Designing a minibinder against a YbaB/EbfC family protein

The target is a YbaB/EbfC family nucleoid-associated protein from 16SrIV, possibly one domain of it.

Target sequence: MDEEMIKKINKIRDNIDKAQKEIENKEFTCRKDNVFIVMRGTRKVVKIIIDAKEKEFINSLELIQKNLLLAMNDILEQIENTSKELFLNASEN

Starting binder, 92 residues: MSLIERAERAIDKLEELANETKDPRGKRILLILREILKQFIYADLAQPYERRKEHHHHHHHHHHDHHHDDEEAEFLLDFVDRFIARFRRFLR

Modelled complex:
């Protein structure tokens, strides 16, 4: 194998590895009404905040559950989309 | 499965994915990997007799001709296999 080709493969691998570490160290957030979630690119949940001060919120557990679900899925989608772009950009260079 | 057969299968997969891929960044890297594998097969796997005999002079620190050539082939094929698997997730 040509030495230049081996260097190219190693560069692509290193760029992809760097991109993976970048996404894993990145924090993603989402707010749905009074629900706020922070998650890392590893998909580890770092923080959940639920504002219990509003009267309607206190009386509607179902709404809280819905907003939690929406926020979790939104963040997981953010992570997936960011990972895709970082992977394609790292492969390009 | 032999390394040559494994490499030929990887080339077929890369061609299939490149034809299915609309993103030009993705298509370009798939075709680059395909060309790298083709050149590797011709240079290193399809001409093994001379390389096995004289391989030691190029990598004294590794000293085993068979291990060194196989290790390079396995490294490249492992990388390509992982790349294909990650790329296929984006096609869902």
């Amino acid at each position: 194998m040509d030495e230049e080709m081996i260097k190219k493969i190693n560069k692509i691998r290193d760029n992809i590895d760097k991109a993976q570490k970048e996404i894993e160290n990145k924090e993603f957030t989402c707010r749905k009404d009074n629900v706020f979630i922070v998650m890392r690119g590893t998909r580890k949940v770092v923080k959940i905040i639920i504002d219990a001060k509003e009267k309607e919120f206190i009386n509607s557990l179902e709404l809280i559950q819905k907003n939690l679900l929406l926020a979790m899925n939104d963040i997981l989608e953010q992570i997936e989309n960011t990972s895709k772009e970082l992977f394609l950009n790292a492969s390009e260079n | 499965m032999s390394l040559i057969e494994r490499a030929e299968r990887a080339i077929d997969k890369l061609e299939e994915l490149a034809n299915e891929t609309k993103d030009p960044r993705g298509k370009r890297i798939l075709l680059i990997l395909r060309e790298i594998l083709k050149q590797f097969i011709y240079a290193d796997l399809a001409q093994p007799y001379e390389r096995r005999k004289e391989h030691h002079h190029h990598h004294h620190h590794h000293h085993h001709d068979h291990h060194h050539d196989d290790e390079e082939a396995e490294f490249l094929l492992d990388f390509v296999d992982r790349f294909i698997a990650r790329f296929r997730r984006f096609l869902r």

The site lies mainly along the target's N-terminal and C-terminal helices, which the binder meets with its helices 2 and 3. All structures and binding outcomes here are computed, not measured. Each step is compared with the current lead, initially the starting binder, and swaps always refer to binder residues.

The first step, F40R in helix 2, reduces predicted binding. The phenylalanine lies against the target's M1, while the arginine variant cannot be placed reliably. A positive charge may sit poorly beside that methionine and the chain's amino terminus.

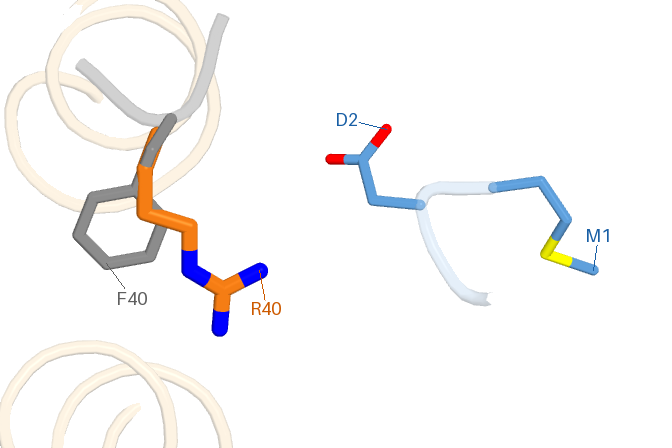
F40R near target M1 and D2, with the old side chain gray, the new one orange and target residues blue. Here and below, any dashes link polar atoms that lie close in one sampled model; the text goes by what most predictions agree on, which may be fewer bonds.

With L33I+Q39H+F79V, predicted affinity decreases sharply. In helix 2, L33 grazes target I9 and Q39 rests on target M5; in helix 3, F79 covers target I9, I12, R13 and I16. Shrinking that ring is a plausible cause, but the variant's pose is uncertain and the swaps cannot be separated.

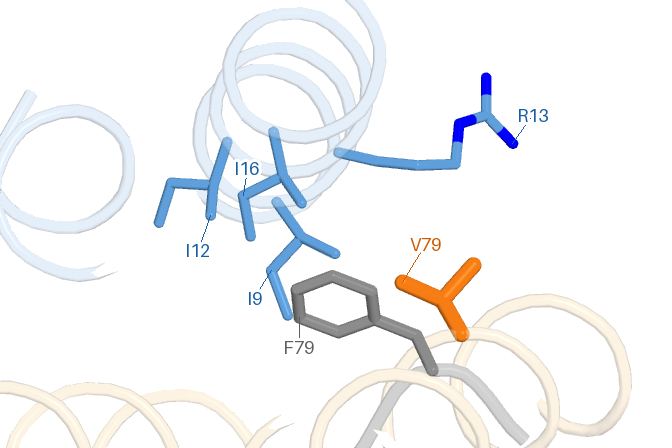
F79V beside target I9, I12, R13 and I16.

L76I+F83L+F87Y, all in helix 3, is predicted to bind worse. In the lead, L76 contacts target M1 and I9, F83 contacts target I16, F87 and S91, and the binder's F87 meets the target's own F87. The swaps reshape a largely nonpolar face, and no dependable pose emerges to show which matters.

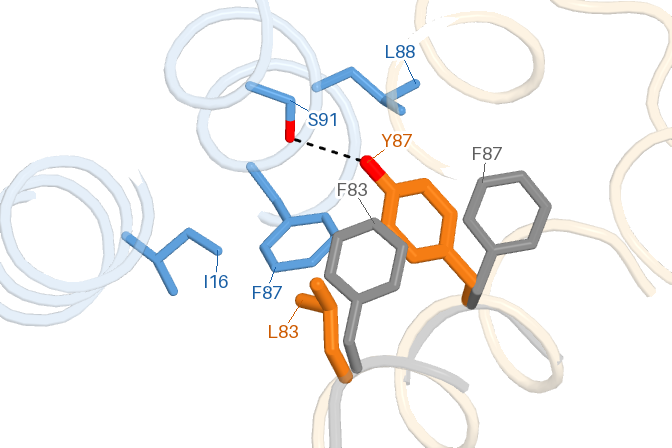
F83L and F87Y with target I16, F87, L88 and S91.

F79A alone is expected to hurt badly. The complex is no longer modelled with confidence, probably because a methyl group cannot replace the ring across target I9, I12 and I16.

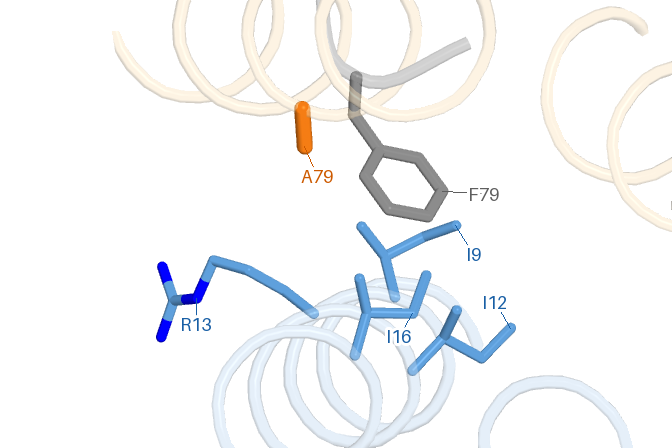
F79A facing target I9, I12, R13 and I16.

For R28I+F75V+R86K, the predicted effect is strongly negative. R28 in helix 2 forms a salt bridge with target E92. In helix 3, F75 lies on target I9 and R13, while R86 hydrogen bonds to target Q20 and touches target F87. The swaps remove a charge, a ring and some reach, but with the pose unresolved none can be singled out.

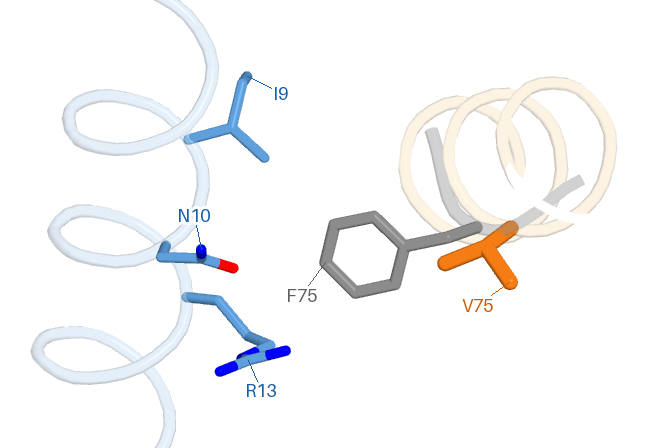
F75V near target I9, N10 and R13, with the variant overlaid on the earlier pose.

F79E greatly reduces predicted binding and leaves no trustworthy pose. Although target R13 offers an opposite charge, the ring's other partners are isoleucines, which likely make poor surroundings for a carboxylate.

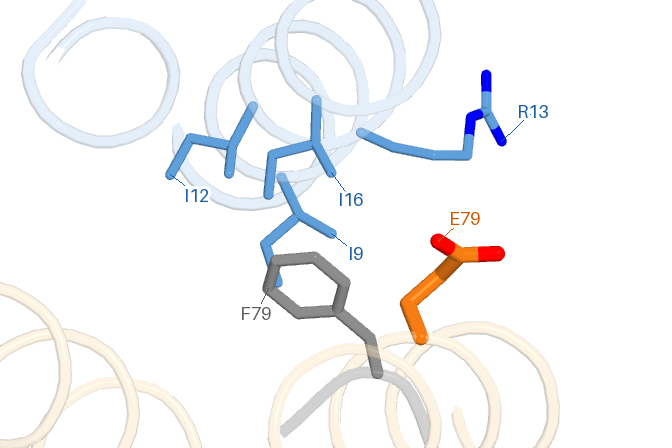
F79E among target I9, I12, R13 and I16.

R28V+R86V+F87K is predicted to bind much worse. Valines cannot reproduce the arginines' bonds to target E92 and Q20, and lysine puts a charge where a ring met target F87. Any of these could contribute, as the variant's placement is uncertain.

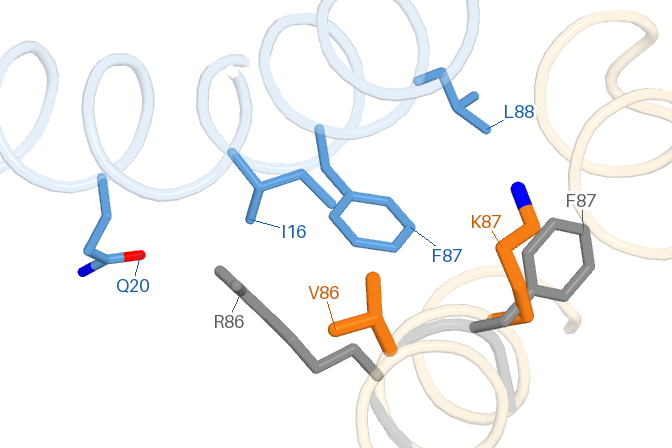
R86V and F87K with target I16, Q20, F87 and L88, the variant overlaid on the earlier pose.

With F83Y, predicted affinity increases. Tyrosine keeps the ring's contacts with target I16, F87 and S91 and adds a hydrogen bond to that serine, a likely source of the gain. Elsewhere, binder E72 gains a hydrogen bond to the backbone of target M1, while binder I36 and Q39 lose contact with target I9 and M5, respectively. This variant becomes the current lead.

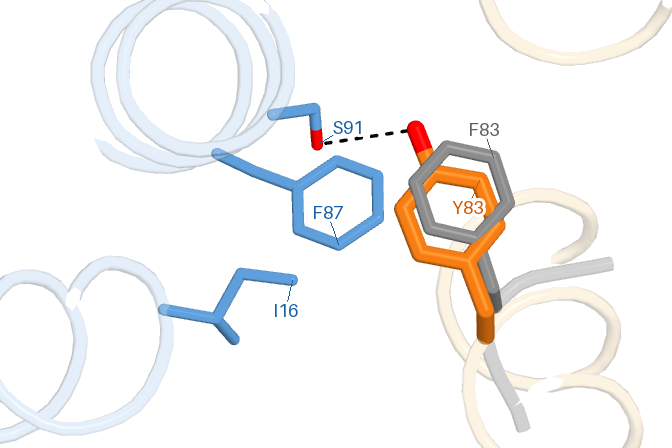
F83Y beside target I16, F87 and S91.

Predicted binding is sharply reduced by I29L+Y83R+F90Y. In the lead, I29 of helix 2 sits on target S91 and E92, and F90 of helix 3 on target E80, S83, K84 and F87. Replacing the ring of binder Y83 with a charged chain may be costly, though three swaps and an unreliable pose leave the cause open.

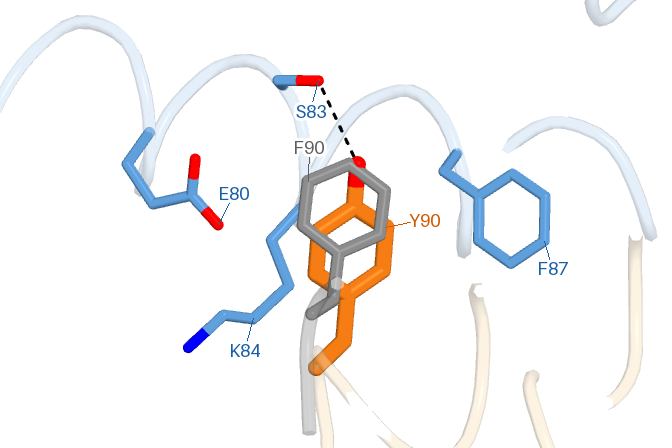
F90Y with target E80, S83, K84 and F87.

F90W leaves predicted binding essentially unchanged. Tryptophan retains target S83 and F87, gives up E80 and K84, and gains packing and a hydrogen bond at target Q20. The trade appears even, and the lead keeps F90.

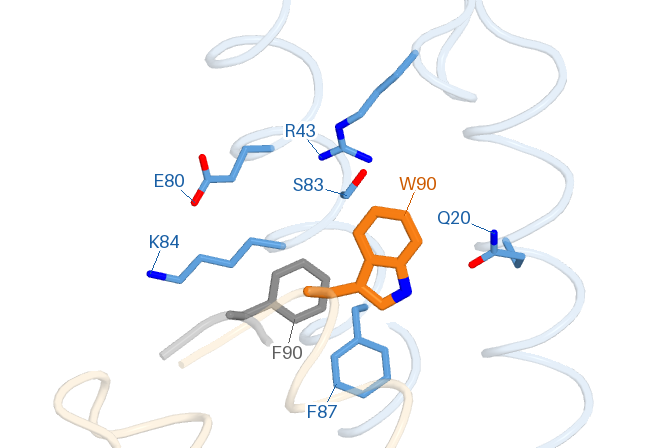
F90W amid target Q20, R43, E80, S83, K84 and F87.

A43K+E72H+R86M is expected to help. Binder position 43 makes no lasting contact with either side chain. In helix 3, histidine preserves the glutamate's contacts with target M1 and I6, including the backbone hydrogen bond. Methionine lies on target I16 and F87, as the arginine now does in the lead, and may suit them better for being uncharged. Binder D23 also gains a salt bridge with target K84, while binder I36 leaves target M5 and binder F79 leaves target R13. No swap can take sole credit, and all three enter the current lead.

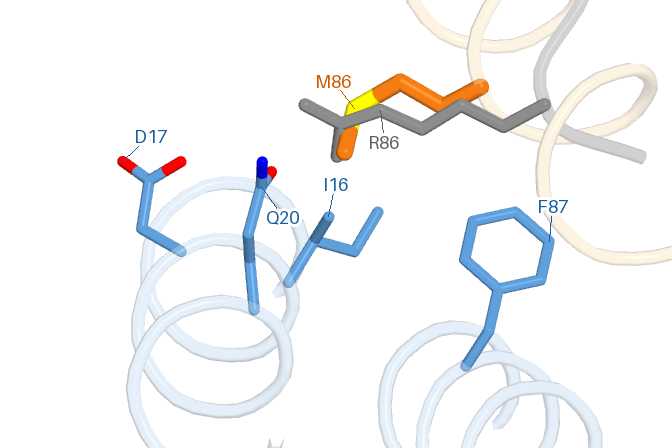
R86M near target I16, D17, Q20 and F87.

For R92L, in the binder's terminal loop, the predicted effect is neutral. Arginine only brushes target E80 and leucine finds no steady partner, so little seems at stake, although binder I36 regains target M5. R92 stays.

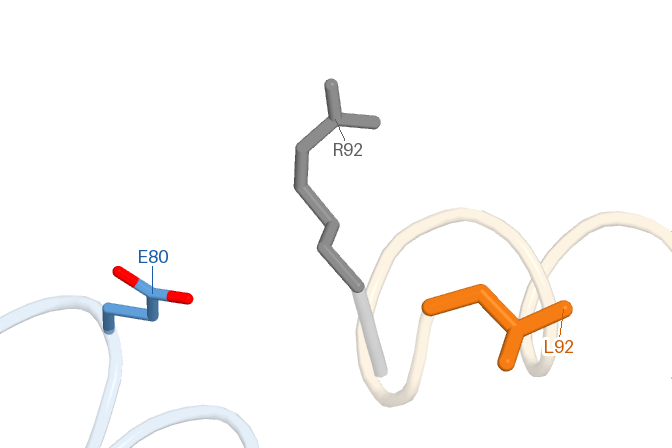
R92L near target E80.

F75L+Y83L+M86I is predicted to bind far worse. Binder position 75 loses target I6, I9 and N10 and merely skims R13. Position 83 loses target F87 and S91, including the hydrogen bond, and scarcely reaches I16, while position 86 keeps only target F87. Binder R25 also loses its salt bridge with target E92. Together, the more compact side chains seem to leave the interface underpacked.

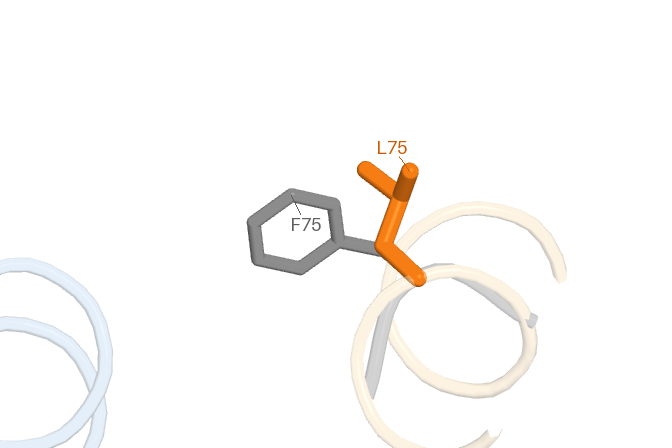
F75L, with the old binder overlaid on the new pose and no target residue close enough to draw.

With F79Y, predicted affinity decreases steeply. The phenylalanine now rests on target I9 and I12, and the tyrosine variant has no convincing pose. This nonpolar patch may offer neither room nor a partner for a hydroxyl.

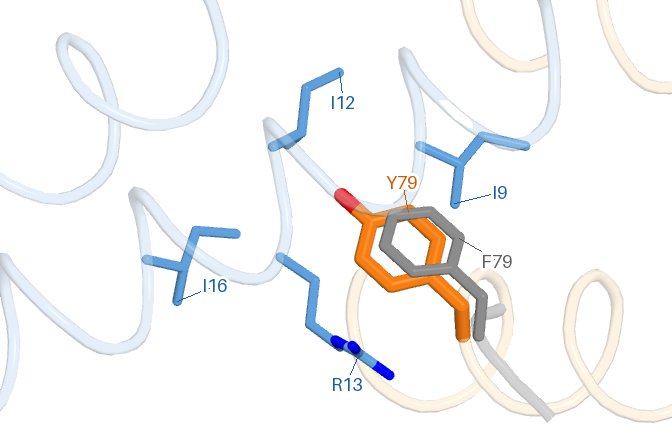
F79Y beside target I9, I12, R13 and I16.

L91R, at the end of helix 3, is expected to hurt. Leucine nestles against target K84, F87 and L88, whereas arginine holds no steady contact. The salt bridges from binder D23 to target K84 and binder R25 to target E92 also disappear. A positive charge probably fits poorly beside a lysine and nonpolar residues.

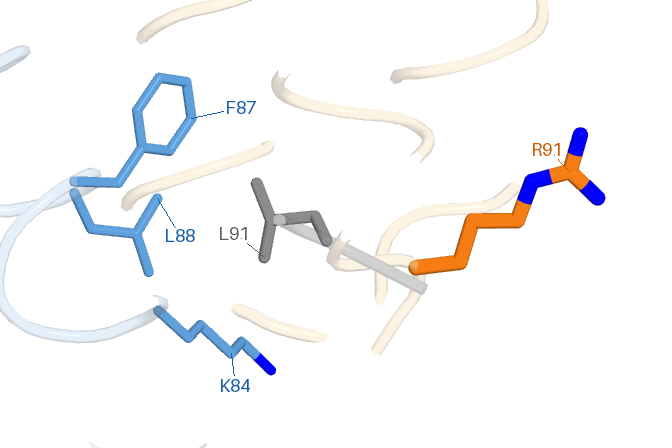
L91R with target K84, F87 and L88.

The predicted effect of R25M in helix 2 is heavily negative. Arginine forms salt bridges with target E85 and E92, hydrogen bonds to N89 and lies along L88. Methionine only touches target E92, and the bridge from binder D23 to target K84 is lost too. New packing by binder I36 and F75 does not compensate, suggesting that this acidic patch needs the charged, hydrogen-bonding group.

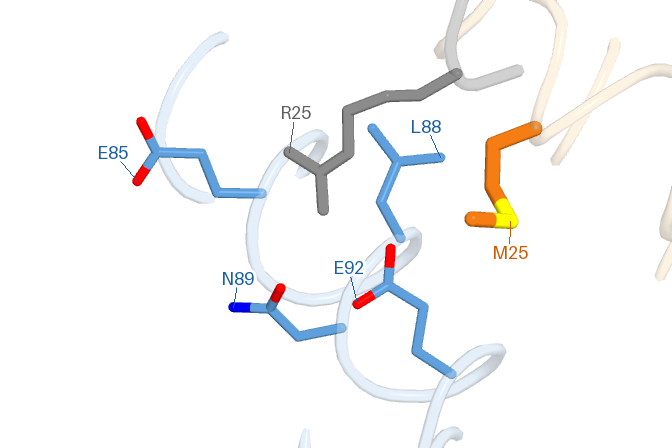
R25M facing target E85, L88, N89 and E92.

Predicted binding is improved by L91F. The ring meets the same target residues as leucine, K84, F87 and L88, and may fill the space more fully. Binder F90 gains contact with target A19 and a backbone hydrogen bond to target S83, while binder D23 loses its bridge to target K84. The swap joins the current lead.

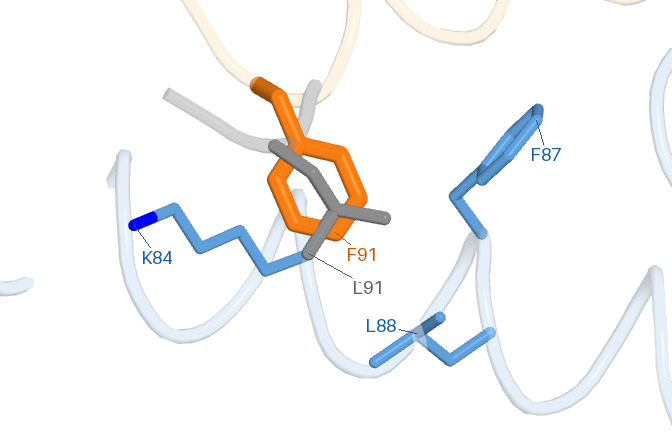
L91F against target K84, F87 and L88.

L33F in helix 2 lowers predicted affinity. Leucine has no persistent target contact here, and phenylalanine only grazes target I12. These contacts do not explain the decline, and the lead keeps L33.

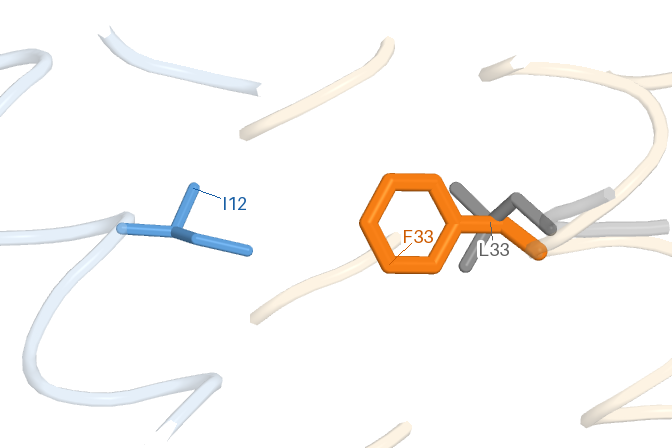
L33F near target I12.

The best design overall carries A43K+E72H+F83Y+R86M+L91F. It is predicted to bind far better than the starting binder, with a confidently modelled interface.

Final sequence: MSLIERAERAIDKLEELANETKDPRGKRILLILREILKQFIYKDLAQPYERRKEHHHHHHHHHHDHHHDDEHAEFLLDFVDRYIAMFRRFFR

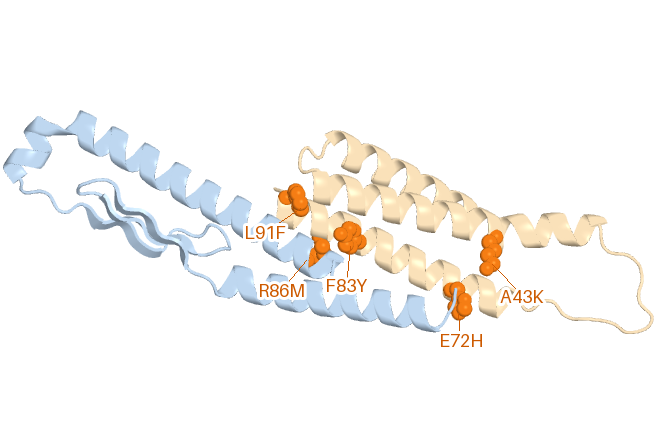
The final complex, with the target pale blue, the binder pale orange and side chains that differ from the start as orange spheres.

For this target, the predictions favor a largely aromatic face on binder helix 3, backed by a positive charge on helix 2. They favor phenylalanine at 79 against target I9 and I12, tyrosine at 83 to pack on target I16 and F87 while hydrogen bonding to S91, and phenylalanine at 91 against target K84, F87 and L88. Arginine at 25 is preferred for target E85, N89 and E92. Binder position 90 accepts phenylalanine or tryptophan. Binder H72, F75, M86 and F87 also line the interface, though they were only changed in combinations. The predictions argue against a small, charged or hydroxyl-bearing side chain at binder position 79, arginine at 40 or 91, a bulky ring at 33, and removing the charge at 25.